Shaping a nanobody against a DUF4224 protein

Our target is a small DUF4224 domain-containing protein from Comamonas, or possibly one domain of it. The site we will look at is a surface of helices and adjoining loops. All structures and effects on binding here come from computer modelling, and none is measured.

The target sequence: MAEFLTSQERRELTGFAWRGKQADWLRSKGLPFKTDGSRLIVLRTHVHQWLAGKKFSGGGGVNLGAIK

The starting binder, a nanobody: DVQLVESGGGLVQPGGSLRLSCAASGRTFSRSVMGWFRQAPGKAREFVVAILGSGTAVDAVSLEGRFTISRDNAKNTVYLQINSLRPEDTAVYYCASLVPGDLSGVSTNDGFDYWGQGTLVTVSS

Predicted structure:
Amino acid sequence: MAEFLTSQERRELTGFAWRGKQADWLRSKGLPFKTDGSRLIVLRTHVHQWLAGKKFSGGGGVNLGAIK
Amino acid sequence: DVQLVESGGGLVQPGGSLRLSCAASGRTFSRSVMGWFRQAPGKAREFVVAILGSGTAVDAVSLEGRFTISRDNAKNTVYLQINSLRPEDTAVYYCASLVPGDLSGVSTNDGFDYWGQGTLVTVSS
Repeated sequence: MAEFLTSQERRELTGFAWRGKQADWLRSKGLPFKTDGSRLIVLRTHVHQWLAGKKFSGGGGVNLGAIK
Repeated sequence: DVQLVESGGGLVQPGGSLRLSCAASGRTFSRSVMGWFRQAPGKAREFVVAILGSGTAVDAVSLEGRFTISRDNAKNTVYLQINSLRPEDTAVYYCASLVPGDLSGVSTNDGFDYWGQGTLVTVSS
């Protein structure tokens, strides 16, 4: 199982095709993410934790928050 | 606006199997993330499993793969197959829906957007 969400999985999770809107959605939901050039990186384990109800402490827009 | 109705709960013996259904209303089902949660008496609601629009499943590590989620987009229905039932699986099981961002507008809710009323599963020896 890949460590990061695929492009398709990001679209399905966020409901947006555009990386910028995906990032806005993730930020509004408090899901950690990282931007690396043109890539939007979301850890699969963070999505699992978030779906399970974990609240990530958000310094708004932080793409390197509690990612391990 | 989404309404979720769970069914299929009941009394089962330990070691048995049960299949829960969740019928969804509304036009967003095929693009929604669907999930199952459960709440045993006196305990916090617990995540069980979720399924993305693609059919990719996300399950709780502690459930040892005994819970299988599937979806039928033509029927707007999500299913939960529960195998090898144990007394600790006794709970009210809830279906939940996370609507795609482009259809929900501005969301202020962390987590799932819509919830069903629940269906009771009782496992007794």

Residues are numbered consecutively along each chain, without an antibody numbering scheme. Every replacement is in the binder, and each mutant is built on the working design, the best so far. We begin with one that the model cannot place reliably on the target.

The first mutant has leucine in place of Pro100 and glutamate in place of Asp102, both in CDR3, and shows a predicted loss of affinity. Losing proline may loosen the loop, but neither design docks convincingly and the two effects cannot be separated.

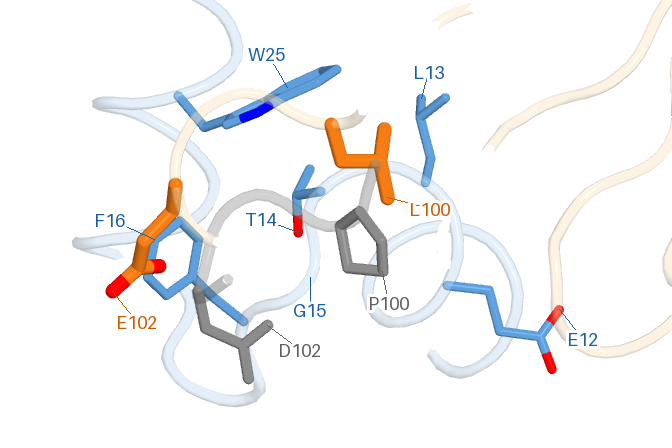
Leu100 and Glu102 near the target's Thr14, Phe16 and Trp25, with old side chains in gray, new ones in orange and target residues in blue. The close-ups each come from a single predicted structure, whose polar contacts are dashed; only those that persist from model to model count as bonds in the text.

Asparagine in place of Val58 in CDR2, together with lysine in place of Asp102, is predicted to be about neutral for binding. Even with a charge reversed, the placement stays uncertain, so we set the pair aside.

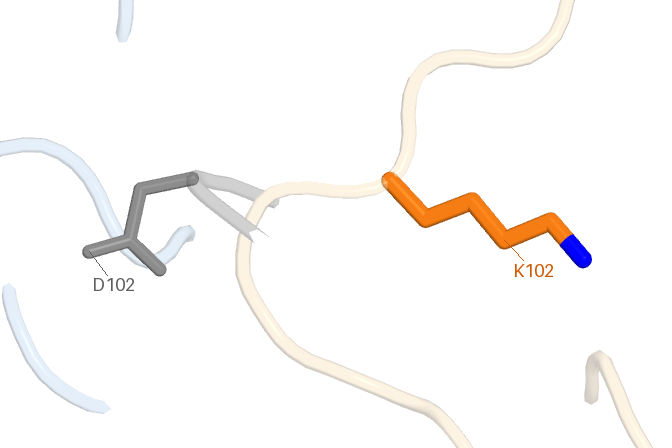
Lysine in place of Asp102, with the old binder overlaid on the new pose and no target residue near enough to draw.

With tyrosine in place of Asn109 in CDR3, predicted affinity stands roughly level with the working design. The ring offers more surface for packing, yet no dependable pose emerges.

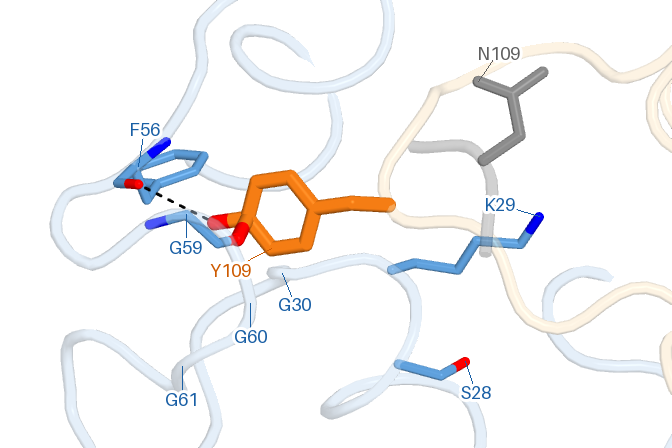
Tyrosine in place of Asn109 near the target's Ser28, Lys29 and Gly30, with the old binder overlaid on the new pose.

Phenylalanine in place of Leu98, combined with leucine in place of Pro100, diminishes predicted binding. There are no trustworthy contacts to explain this. Both mutants carrying Leu100 have done worse, although neither tests it alone.

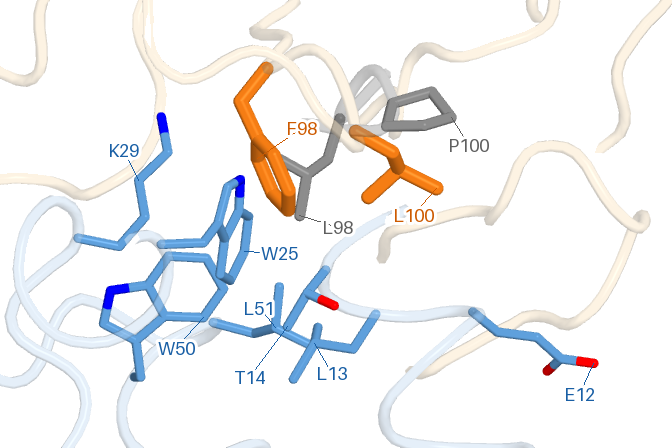
Phe98 and Leu100 beside the target's Leu13, Trp25 and Trp50.

The binder with arginine in place of Gly111 in CDR3 shows essentially no change in predicted affinity. Adding this long, positive side chain leaves the docking unresolved.

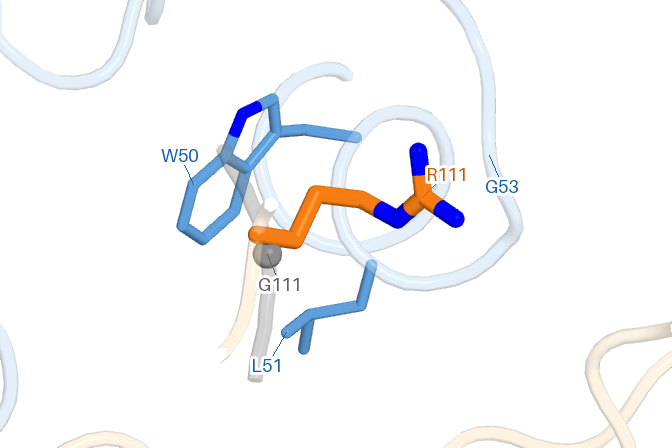
Arginine in place of Gly111 near the target's Trp50, Leu51 and Gly53.

Lysine in place of Leu52 in CDR2 is a predicted loss for binding. It trades a hydrophobic side chain for a charged one, but without a reliable pose we cannot say why that hurts.

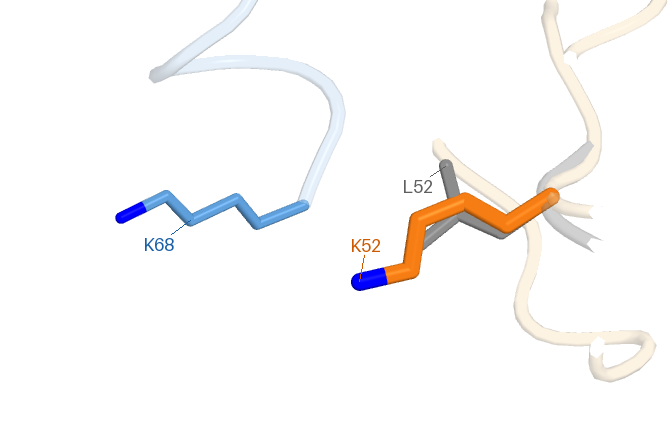
Lysine in place of Leu52 near the target's Lys68, with the old binder overlaid on the new pose.

With asparagine in place of Gly101 in CDR3, predicted affinity falls below that of the working design. The binder again lacks a settled position, so contacts offer no explanation.

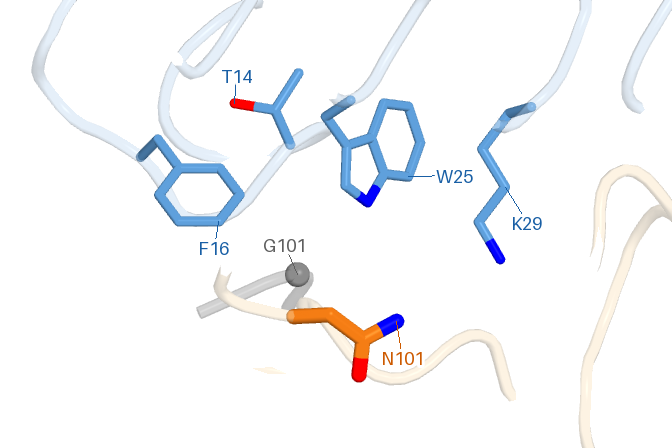
Asparagine in place of Gly101 near the target's Thr14, Phe16 and Trp25.

Leucine in place of Gly101 diminishes predicted binding, with the pose still uncertain. Since polar and hydrophobic replacements both do worse, the loop may need glycine's small size or backbone freedom here.

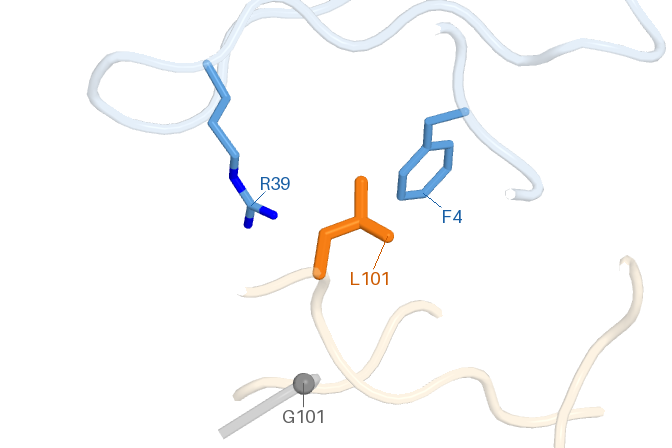
Leucine in place of Gly101 near the target's Phe4 and Arg39, with the old binder overlaid on the new pose.

The mutant with tryptophan in place of Val33 in CDR1 shows about the same predicted affinity. The extra bulk provides no clear foothold on the target.

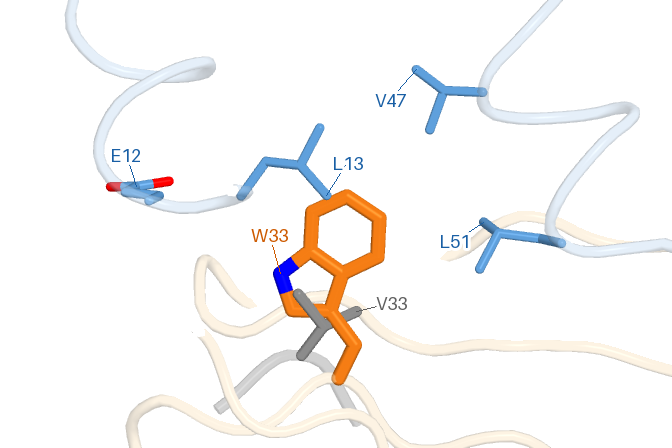
Tryptophan in place of Val33 near the target's Glu12, Leu13 and Leu51.

Serine in place of Asp110 in CDR3 is close to neutral for predicted binding. Removing the negative charge does not settle the docking, and our working design is still the starting sequence.

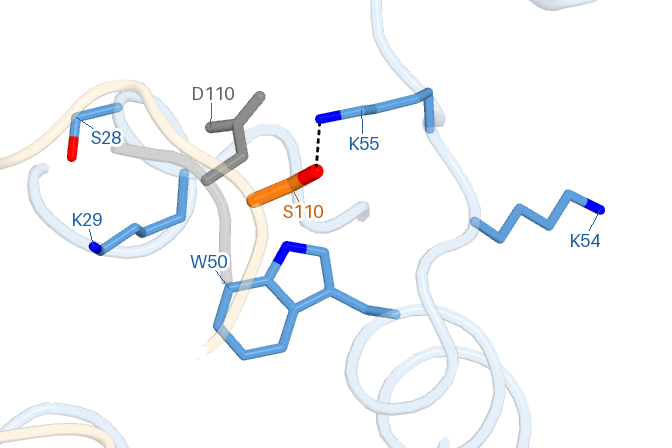
Serine in place of Asp110 near the target's Lys29, Lys54 and Lys55.

With alanine in place of Gly111 and tryptophan in place of Phe112, both in CDR3, predicted affinity stands far above that of the working design. Where we had no reliable pose, we now have contacts to read. Ala111 packs against the target's Trp50, and its backbone hydrogen-bonds to the target's Lys29. Trp112 rests on the target's Leu51 and hydrogen-bonds to that residue's backbone.

The chemistry makes sense. Alanine adds a small nonpolar surface and restrains the loop, while tryptophan has a ring NH donor that phenylalanine lacks. Either or both could be responsible, so the credit goes to the pair. This mutant becomes the working design.

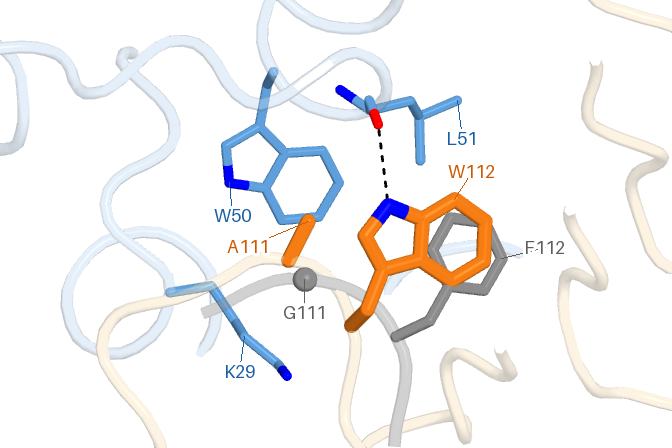
Ala111 and Trp112 beside the target's Lys29, Trp50 and Leu51.

Lysine in place of Asn109 improves predicted binding. The asparagine had a backbone hydrogen bond to the target's Lys55, whereas the lysine lies against the target's Gly30. Elsewhere, the binder's Leu103 gains packing on the target's Trp25, and its Asp102 leaves the target's Gly15. The benefit may come from lysine's longer reach, from the loop reseating, or both. We carry Lys109 forward.

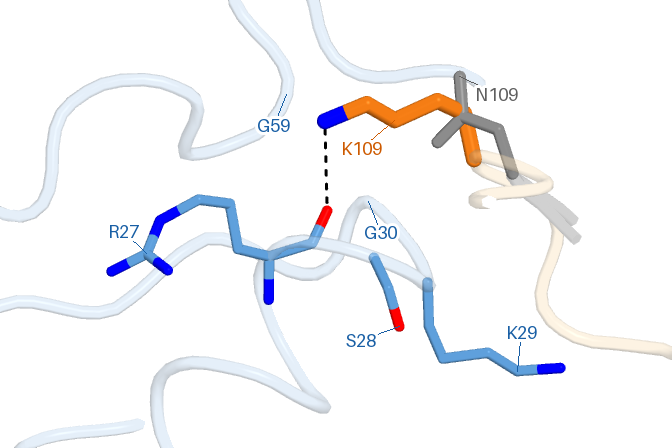
Lysine in place of Asn109 beside the target's Arg27, Ser28, Lys29 and Gly30.

The binder with lysine in place of Ser54 in CDR2 shows a predicted loss of affinity. Serine only grazed the target's Glu12, and lysine packs against it, though without a salt bridge. The binder's Leu52 also gains packing on the target's Glu9 and Glu12, as does its Phe47 on the target's His48. But the backbones of binder residues Asp110 and Ala111 lose their hydrogen bonds to the target's Lys29, probably too high a price.

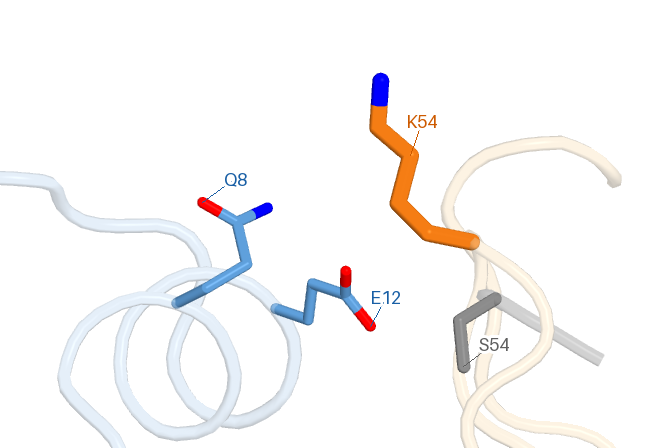
Lysine in place of Ser54 near the target's Gln8 and Glu12.

Isoleucine in place of Val58 is a predicted loss for binding. Both side chains lean on the target's His48. The binder's Ser54 gains a hydrogen bond to the target's Glu12, while the backbone of its Asp110 loses the one to Lys29. The extra carbon may nudge the binder enough to disturb CDR3's hold on that target lysine.

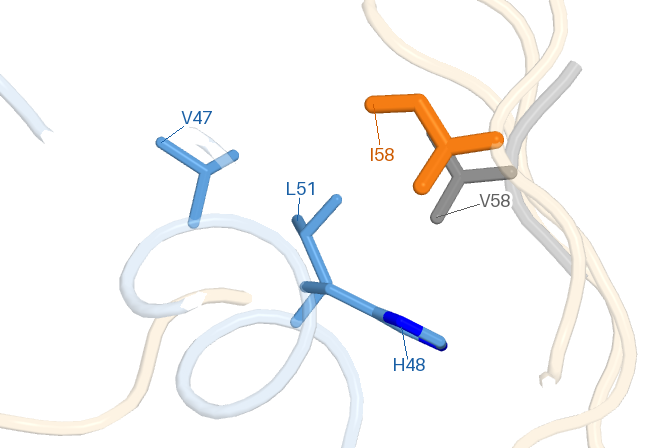
Isoleucine in place of Val58 beside the target's Val47, His48 and Leu51.

With proline in place of Gly53 in CDR2, predicted affinity stands below that of the working design. Neither residue keeps any lasting contact with the target. The cause may be indirect, since proline forbids many backbone shapes that glycine allows.

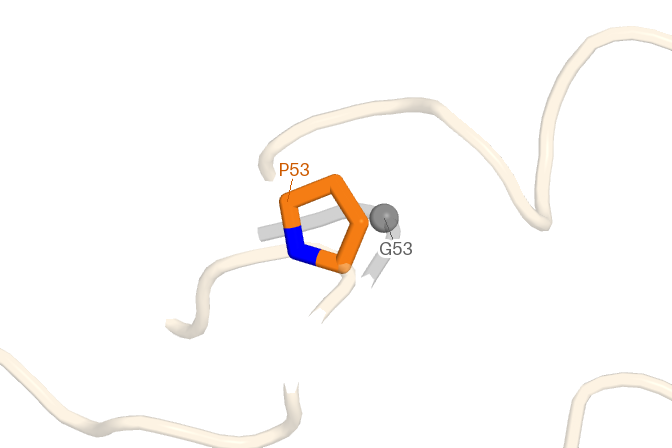
Proline in place of Gly53, with no target residue near enough to draw.

Glycine in place of Ser104 in CDR3 improves predicted binding. This position has no persistent contact with the target before or after, but its neighbors shift. The binder's Asp102 now packs against the target's Gly15 and Phe16, while its Leu103 leaves the target's Trp25. A more flexible backbone plausibly lets the loop settle better. Gly104 joins the working design.

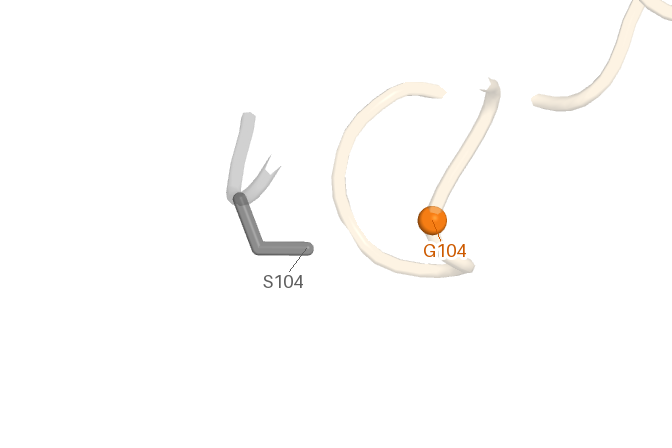
Glycine in place of Ser104, with the old binder overlaid on the new pose and no target residue near enough to draw.

The mutant with asparagine in place of Asp102 and arginine in place of Lys109 shows a predicted loss of affinity. Position 102 exchanges its packing on the target's Gly15 and Phe16 for a backbone hydrogen bond to the target's Trp25. In the working design, Lys109 by now hydrogen-bonds to the target's backbone at Arg27, while its own backbone bonds to the target's Ser28 and Lys55. Arginine keeps the charge but merely brushes that region. Its broader tip may fit poorly, though either replacement could cause the loss.

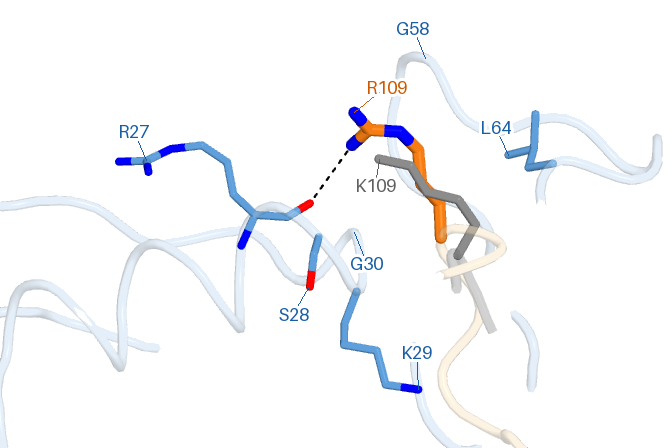
Arginine in place of Lys109 near the target's Arg27, Ser28, Lys29 and Gly30.

Tyrosine in place of Leu98 in CDR3 is a predicted loss for binding. Like leucine, it packs on the target's Trp25 and Trp50, and it adds a hydrogen bond to the backbone of the target's Leu13. The binder's Ser54, Val58 and Leu103 gain contacts too. However, its Asp102 comes away from the target's Gly15 and Phe16, and its Lys109 loses the backbone bond with the target's Ser28. The larger ring seems to displace the loop, which would also fit the earlier mutant containing Phe98.

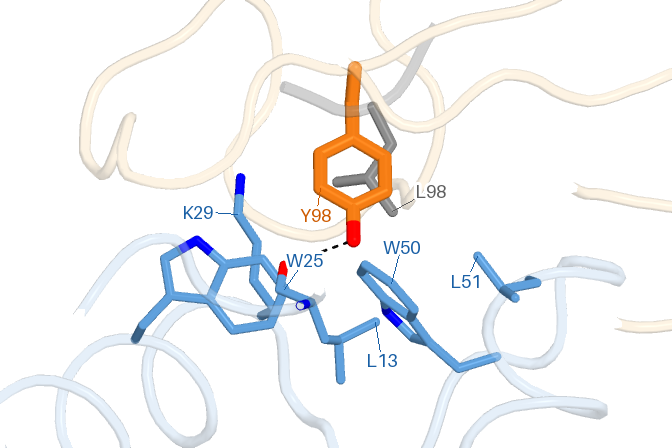
Tyrosine in place of Leu98 beside the target's Leu13, Trp25 and Trp50.

The best design overall therefore combines Gly104, Lys109, Ala111 and Trp112. Its predicted binding is far better than that of the start, with moderate confidence in the modelled interface.

The final sequence: DVQLVESGGGLVQPGGSLRLSCAASGRTFSRSVMGWFRQAPGKAREFVVAILGSGTAVDAVSLEGRFTISRDNAKNTVYLQINSLRPEDTAVYYCASLVPGDLGGVSTKDAWDYWGQGTLVTVSS

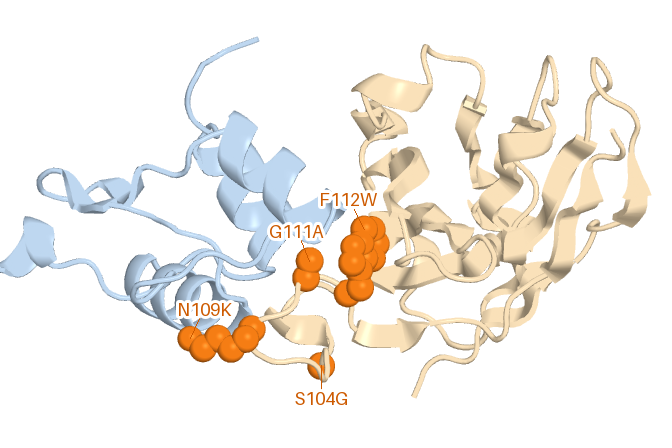
The whole final complex, with the target in pale blue, the binder in pale orange and side chains that differ from the start as orange spheres.

So what does this target want? The predictions favor an interface carried mainly by CDR3, with nonpolar side chains sized to the target's Trp25, Trp50 and Leu51: leucine at binder position 98, and small alanine at 111 paired with hydrogen-bonding tryptophan at 112. Outside that loop, the binder's framework Phe47 covers the target's Leu51 and Ala52, and its compact Val58 meets the target's His48.

The favored polar contacts center on the target's Lys29, which hydrogen-bonds to the binder's Ser107 and the backbones of its Asp110 and Ala111, and forms a salt bridge with its Asp113. The binder's Asp110 also pairs with the target's Lys55, so acidic side chains appear to suit 110 and 113, while lysine suits 109. The models also prefer glycine at 104, glycine at 101, whose backbone bonds to the target's Thr14, and aspartate at 102 against the target's Gly15 and Phe16.

The predictions argue against an aromatic ring at binder position 98, proline at 53, lysine at 52 or 54, and isoleucine at 58. Above all, they discourage adding contacts at the expense of CDR3's hydrogen bonds to the target's Ser28 and Lys29.